Scientist: The target is a UPF0033 domain-containing protein from Gammaproteobacteria: MKILDFTSFRCPIPLVQTKLFVKNAKMGTRCQILLSDPGSIQDVPQILKKMGHLVEIQTNGAESPVVLNVEIYGLRNN

The starting nanobody, numbered sequentially along its chain, is: QVQLVESGGGLVQPGGSLRLSCAASGSISDFLRIGWYRQAPGEQRESVASMGFSGYTEYADSVKGRFTISRDNAKNTVALQMNSLKPEDTAVYYCHAYDFPDDELYDYWGQGTQVTVSS

Predicted complex (target, then binder):
């Protein structure tokens, strides 16, 4: 499972890197995304859900880093 | 090309208010982040307020509680309401946006609008 550690980045870099990763990922790919920037913590899960991927926040109410469990759930046949 | 145009700057007394506006030629709902920077003479440009893709706002500590960023997607504008202005807020204020077309990160800057708070 790939771990994407974005805890040293601020908005919009985690969003940019997330969009690039999911564009090239195959359906069923799993990864974790680590975020510390408050804007990115809000933006990244929302863009992933809007794109149709499965997203689950693993960090239970704790501060940074926030951990997202992501599974790429793109449309069949693109 | 995205163009950003600021308006609303001017001269005010301490304690006064101003509202800056930034009009964008591209759709602001597509920007990854849009907001305001400022630069006083001899100083580095600093972030003042910004709004991310999902509407999350950030403010510099020096302006929290006094400044409010908002956007109007229908009018394609971003505004900065500045209350309780202080001489320290004197600067050129720039609209700035990040956009990510074609897998490349671009940033765009407005021309700037002068805000002067005279004591």
């Amino acid at each position: 499972m790939k771990i994407l550690d974005f805890t040293s980045f601020r908005c919009p870099i985690p969003l940019v890197q997330t969009k690039l990763f999911v564009k090239n990922a195959k359906m069923g790919t799993r990864c974790q995304i680590l975020l510390s920037d408050p804007g990115s913590i809000q933006d990244v899960p929302q863009i992933l859900k809007k794109m149709g991927h499965l997203v689950e926040i693993q960090t239970n109410g704790a501060e940074s880093p926030v951990v997202l469990n992501v599974e790429i759930y793109g449309l069949r046949n693109n | 090309q995205v163009q950003l145009v600021e308006s609303g700057g001017g001269l005010v007394q301490p304690g006064g208010s101003l509202r800056l506006s930034c009009a964008a030629s591209g759709s602001i709902s597509d920007f990854l982040r849009i907001g305001w920077y400022r630069q006083a003479p001899g100083e580095q440009r600093e972030s003042v307020a910004s709004m991310g893709f999902s509407g999350y706002t950030e403010y510099a500590d020096s302006v929290k509680g006094r400044f409010t960023i908002s956007r109007d997607n229908a009018k394609n504008t971003v505004a900065l309401q500045m209350n309780s202005l202080k001489p320290e807020d004197t600067a050129v204020y720039y609209c700035h946006a990040y956009d990510f077309p074609d897998d490349e990160l671009y940033d765009y800057w407005g021309q700037g609008t002068q805000v002067t708070v005279s004591s």

Colleague: Every structure and binding outcome here is computed, and none is measured.

Scientist: What do S54N and D103N do to the binder?

Colleague: S54 in CDR2 hydrogen-bonds to target D43 and touches Q46, while D103 in CDR3 lies against target L20 and forms a salt bridge with K23. The variant scores below the starting design and has no reliable pose. Crowding at 54 or the lost charge at 103 could be responsible.

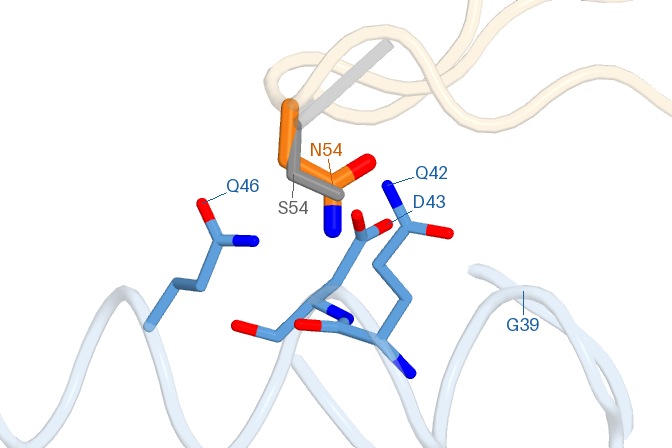
S54N is overlaid on the earlier pose near target G39, Q42, D43 and Q46, with the old side chain gray, the new one orange and target residues blue. These views use one predicted model apiece and draw its polar contacts as dashes; a bond that most other predictions lack is treated as absent in the text.

Scientist: What about S54A with E58M and L105F?

Colleague: Besides S54 at target D43, this changes E58, near the like-charged target D37, and L105, which grazes target P12, I13 and V16. It ranks worse than the start, with its placement uncertain. Losing serine's hydroxyl may contribute.

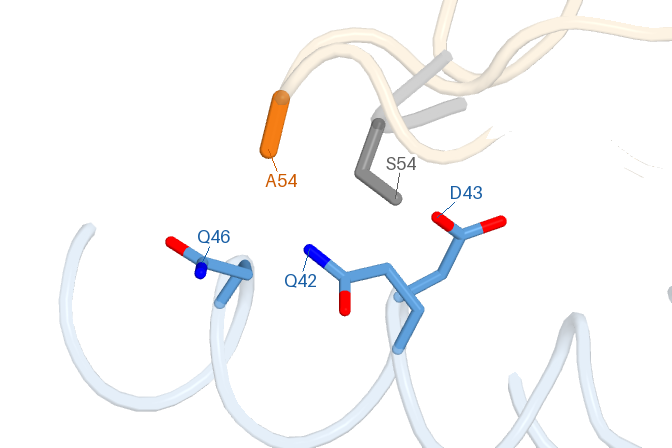
S54A is shown with target Q42, D43 and Q46.

Scientist: And G52Y with E104K?

Colleague: G52 only brushes target D43, and E104 has no lasting contact. The modelled interface improves, making this the current lead. Y52 rests against target C11, G39 and D43, and binder L105 settles onto target P12. The ring plausibly fills space that glycine leaves empty. K104 makes no steady contact, but its charge could also matter.

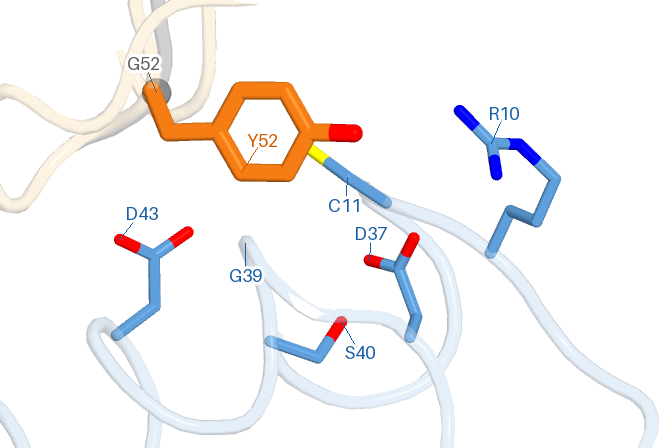
G52Y is shown among target R10, C11, D37, G39, S40 and D43.

Scientist: With those kept, how do Y98R and D103E fare?

Colleague: Y98 sits on target P12, and D103 pairs with target K23. The variant scores far below the current lead, without a dependable pose. Glutamate keeps the charge, so its extra length or the new arginine may be the difficulty.

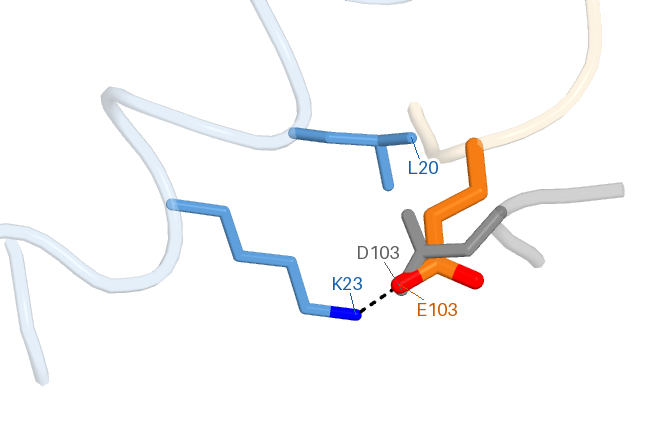
D103E is shown beside target L20 and K23.

Scientist: What happens with L32V, Y52N and Y98F?

Colleague: L32 in CDR1 touches target P12 and L15, Y52 covers target C11, G39 and D43, and Y98 also meets P12. Binding is predicted to weaken greatly, and no clear pose emerges. All three side chains shrink, which might loosen the packing.

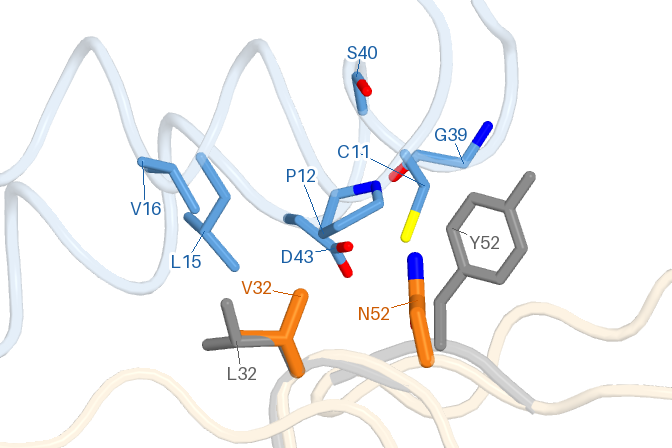
Y52N and L32V are overlaid on the earlier pose near target C11, P12, L15 and D43.

Scientist: How about L32F, F53Y and S54N?

Colleague: L32 meets target P12 and L15, F53 lies against target L15 and I47, and both F53 and S54 hydrogen-bond to target D43. This ranks far worse and cannot be placed reliably. Here every side chain grows, so crowding is possible.

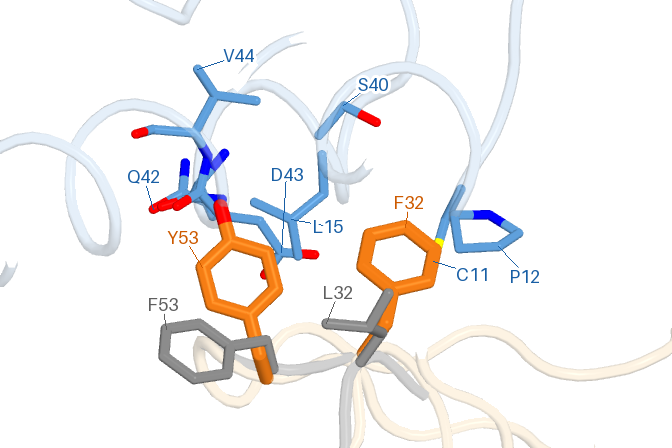
L32F and F53Y are overlaid on the earlier pose near target P12, L15 and D43.

Scientist: What does S54R do alone?

Colleague: S54 sits against target Q42 and hydrogen-bonds to D43. The modelled interface deteriorates sharply, leaving no trustworthy pose. Arginine might seem a natural partner for aspartate, but it probably cannot fit where serine makes its short-range bond.

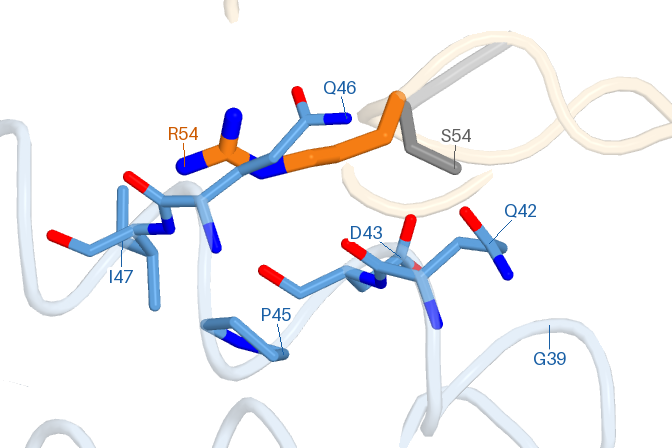
S54R is overlaid on the earlier pose near target Q42, D43 and Q46.

Scientist: And Y56K with D103F?

Colleague: Y56 lies across target P38, G39 and Q42, while D103 meets target L20 and K23. The pair scores far below the current lead, with an unresolved pose. It removes both a flat packing surface and a salt-bridge partner, and either loss could matter.

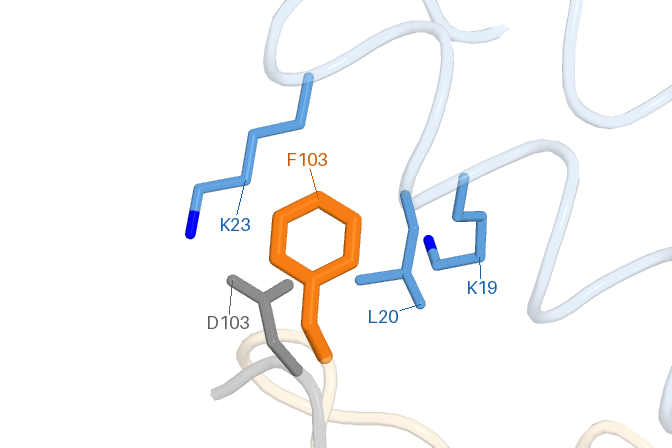
D103F is overlaid on the earlier pose near target K19, L20 and K23.

Scientist: What about F53H and E58L?

Colleague: F53 contacts target L15 and I47, and in the current lead E58 forms a salt bridge with target R10, though still near D37. Predicted binding weakens greatly. The new contacts are uncertain, but a more polar ring may suit that hydrophobic patch poorly, and leucine cannot replace the salt bridge.

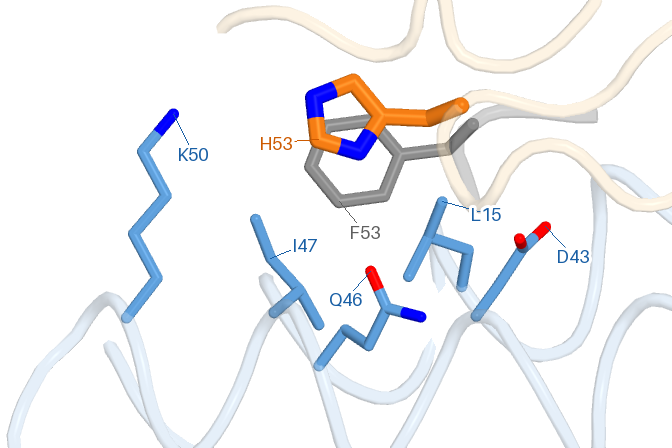
F53H is overlaid on the earlier pose near target L15, D43 and I47.

Scientist: Suppose CDR3 takes Y98E, F100D and L105F together?

Colleague: Y98 and L105 rest on target P12, and F100 on target V16, K19 and L20. This ranks better and becomes the current lead. D100 forms a salt bridge with target K19, E98 only grazes target P12, and F105 has no steady contact. Elsewhere, binder D30 pairs with target K50 and binder L32 trades target L15 for V16, while binder R33 and Y52 lose target C11 and G39, respectively. The new charge pairs may help, but no single substitution can take the credit.

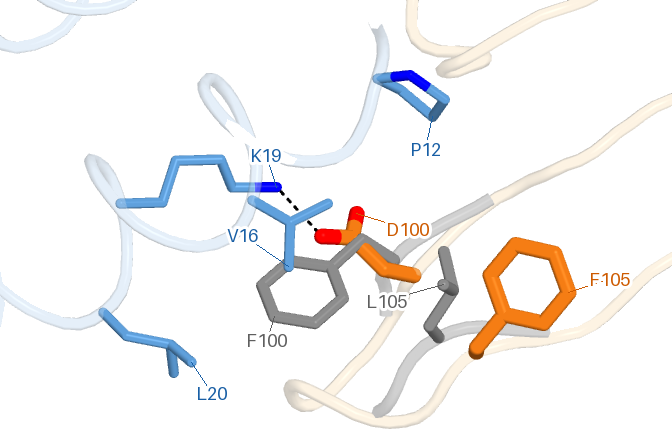
F100D and L105F are shown with target P12, V16, K19 and L20.

Scientist: From there, what does F53D do?

Colleague: F53 now nestles against target L15, Q46 and I47. The variant scores far below the current lead and lacks a credible pose. Burying a charge against leucine and isoleucine is probably costly, as is losing the ring.

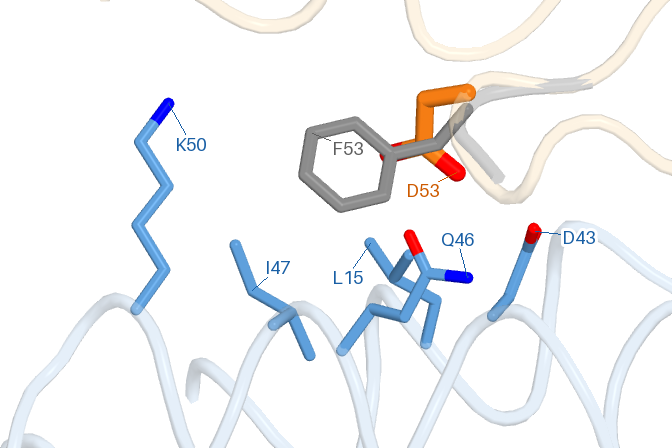
F53D is overlaid on the earlier pose near target L15, Q46 and I47.

Scientist: And Y52H, E98W and D100F?

Colleague: Y52 touches target C11, E98 skims target P12, and D100 pairs with target K19. The modelled interface deteriorates badly. With no reliable pose, the contacts cannot tell us which substitution is responsible.

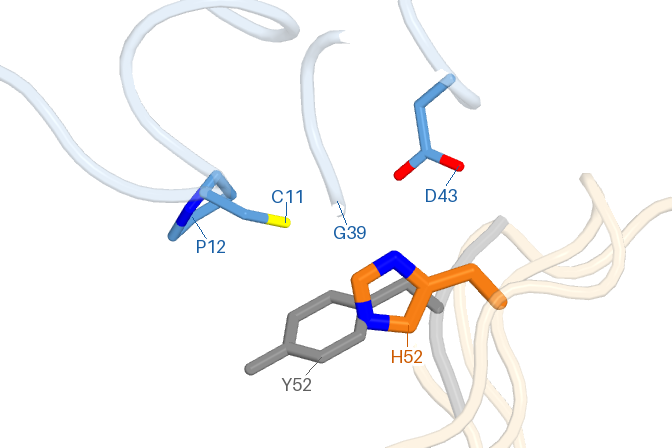
Y52H is shown with target C11, P12, G39 and D43.

Scientist: How do E98Y and D103A compare?

Colleague: E98 has just that light touch on target P12, whereas D103 meets target L20 and pairs with K23. The variant ranks worse. Y98 regains its packing against P12, but A103 scarcely reaches L20, and binder L32 loses target P12 and V16. The missing salt bridge and lost packing may outweigh the restored contact.

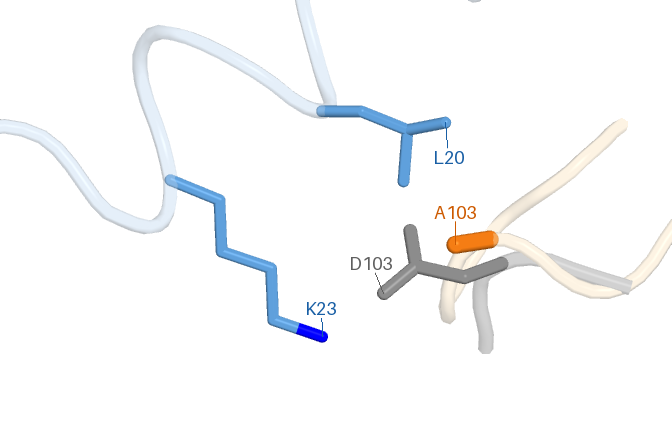
D103A is shown beside target L20 and K23.

Scientist: What does S54R do in this background?

Colleague: S54 still touches target Q42 and hydrogen-bonds to D43. The substitution is again predicted to weaken binding greatly, with no settled pose. The altered CDR3 apparently makes arginine no easier to accommodate.

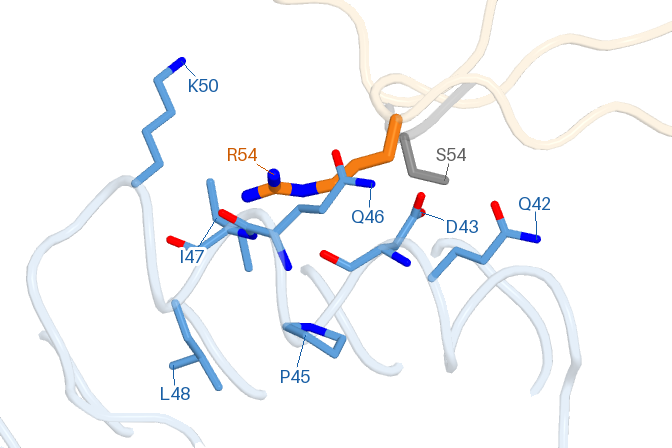
S54R is overlaid on the earlier pose near target Q42, D43, Q46 and K50.

Scientist: And S54R accompanied by D30Y and Y56F?

Colleague: Beyond S54's bonds to target D43, this involves D30's salt bridge with target K50 and Y56's packing on target P38, G39 and Q42. It ranks far worse, and its placement is unclear. S54R alone could account for that, so we learn little about the other two.

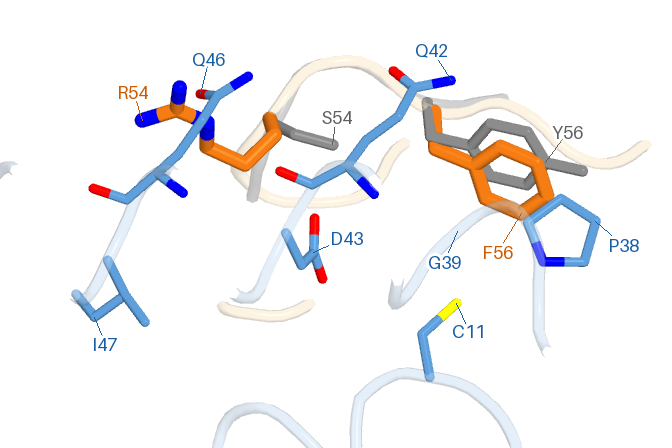
S54R and Y56F are overlaid on the earlier pose near target P38, G39, Q42 and D43.

Scientist: What about D100L alone?

Colleague: D100 pairs with target K19. The variant scores far below the current lead, with no dependable pose. Leucine gives up the salt bridge and presumably fails to pack well enough to compensate.

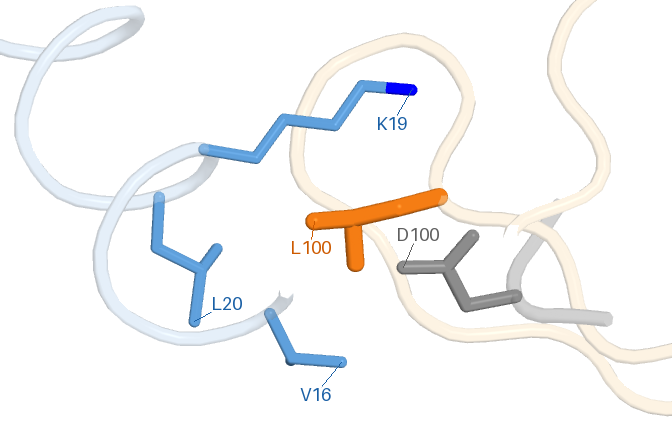
D100L is shown with target V16, K19 and L20.

Scientist: And D100F alone?

Colleague: This removes the same pairing with target K19. The modelled interface improves greatly, and the variant becomes the current lead. The restored F100 lies against target V16 and L20. Given leucine's result, hydrophobicity alone seems insufficient, and the broad ring probably covers this helix well enough to outweigh the salt bridge. This also suggests that the earlier gain with F100D comes from Y98E, L105F or both, and that the earlier loss with D100F comes from Y52H, E98W or both.

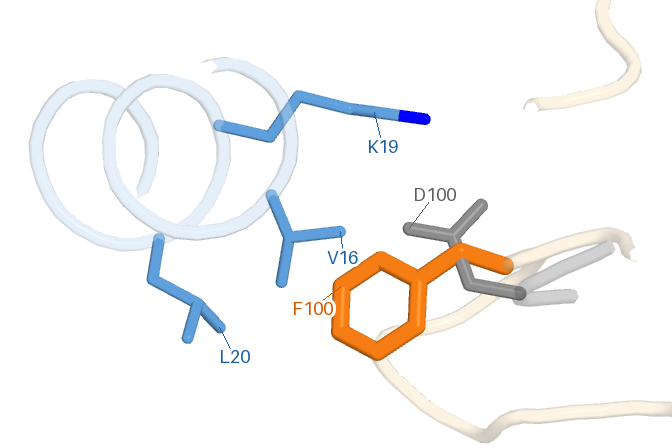
D100F is shown with target V16, K19 and L20.

Scientist: Keeping F100, what do S54F and D103Q do?

Colleague: S54 hydrogen-bonds to target D43, and D103 meets target L20 and K23. Binding is predicted to weaken sharply, and the pose is uncertain. A bulky ring replaces the hydroxyl and a neutral amide replaces the charge, so either could be to blame.

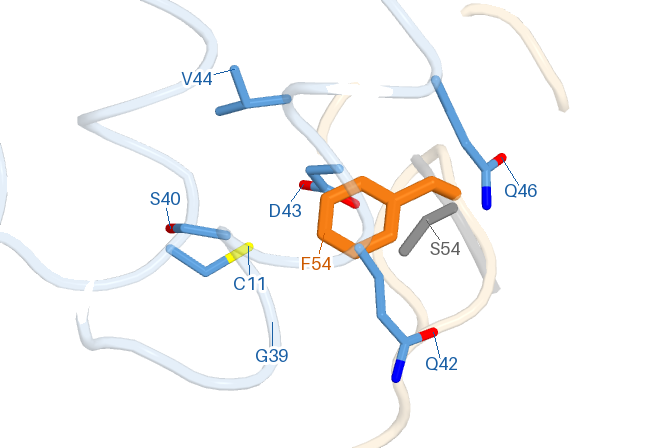
S54F is overlaid on the earlier pose near target Q42, D43 and Q46.

Scientist: What about S54D with D103G?

Colleague: The same bonds to target D43 and K23 are involved. This ranks far worse, and the binder adopts a different pose, with D54 forming a salt bridge to target R76 and G103 brushing target V55 and E56. Repulsion from D43 and the lost pairing with K23 may disfavor the original arrangement.

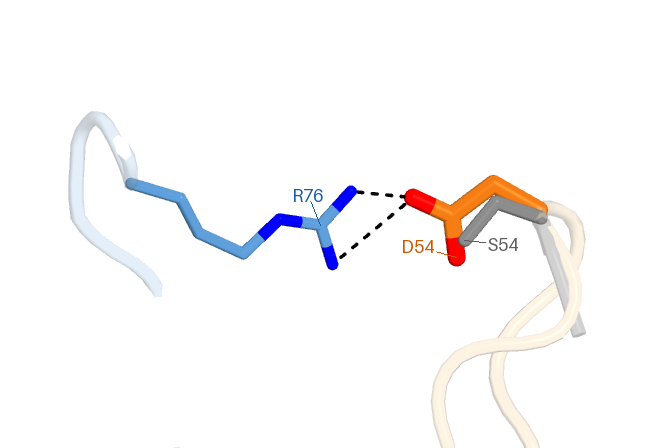
S54D is shown near target R76, with the old binder overlaid on the new pose.

Scientist: Which design is best overall?

Colleague: The one carrying G52Y, Y98E, E104K and L105F, with phenylalanine back at 100. It ranks far better than the start and has a confidently predicted interface: QVQLVESGGGLVQPGGSLRLSCAASGSISDFLRIGWYRQAPGEQRESVASMYFSGYTEYADSVKGRFTISRDNAKNTVALQMNSLKPEDTAVYYCHAEDFPDDKFYDYWGQGTQVTVSS

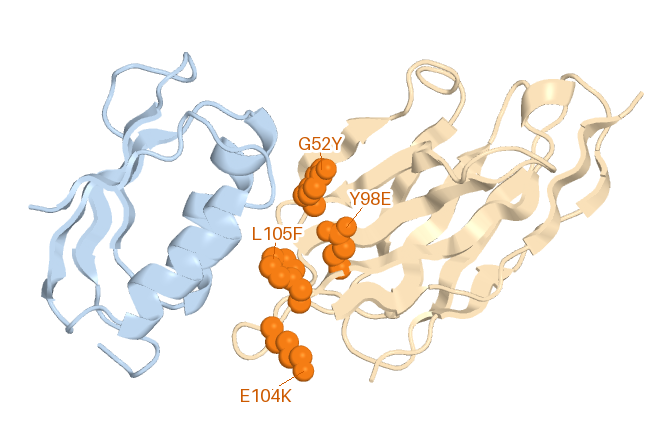
The final complex shows the target in pale blue and the binder in pale orange, with side chains that differ from the start as orange spheres.

Scientist: So what does this target want from a binder?

Colleague: The predictions favor aromatic packing around a small hydrogen-bonding residue in CDR2. Y52 covers target C11 and P12, F53 meets target L15, Q46, I47 and K50, and Y56 lies across target P38, G39 and Q42. Among them, S54 bonds to target D43. Hydrophobic contact continues with F100 on target V16 and L20, F105 on target V16, and L32 on target P12 and V16. Acidic binder residues complement the target's positive charges: D30 with K50, E58 with R10, and D103 with K23.

The clearest things to avoid, each seen in isolation, are arginine at 54, aspartate at 53 and leucine at 100, where phenylalanine also far outranks aspartate. Every variant replacing S54 or D103 ranks worse, although D103 never changes alone. The predictions therefore favor keeping that serine and that aspartate, with phenylalanine at both 53 and 100.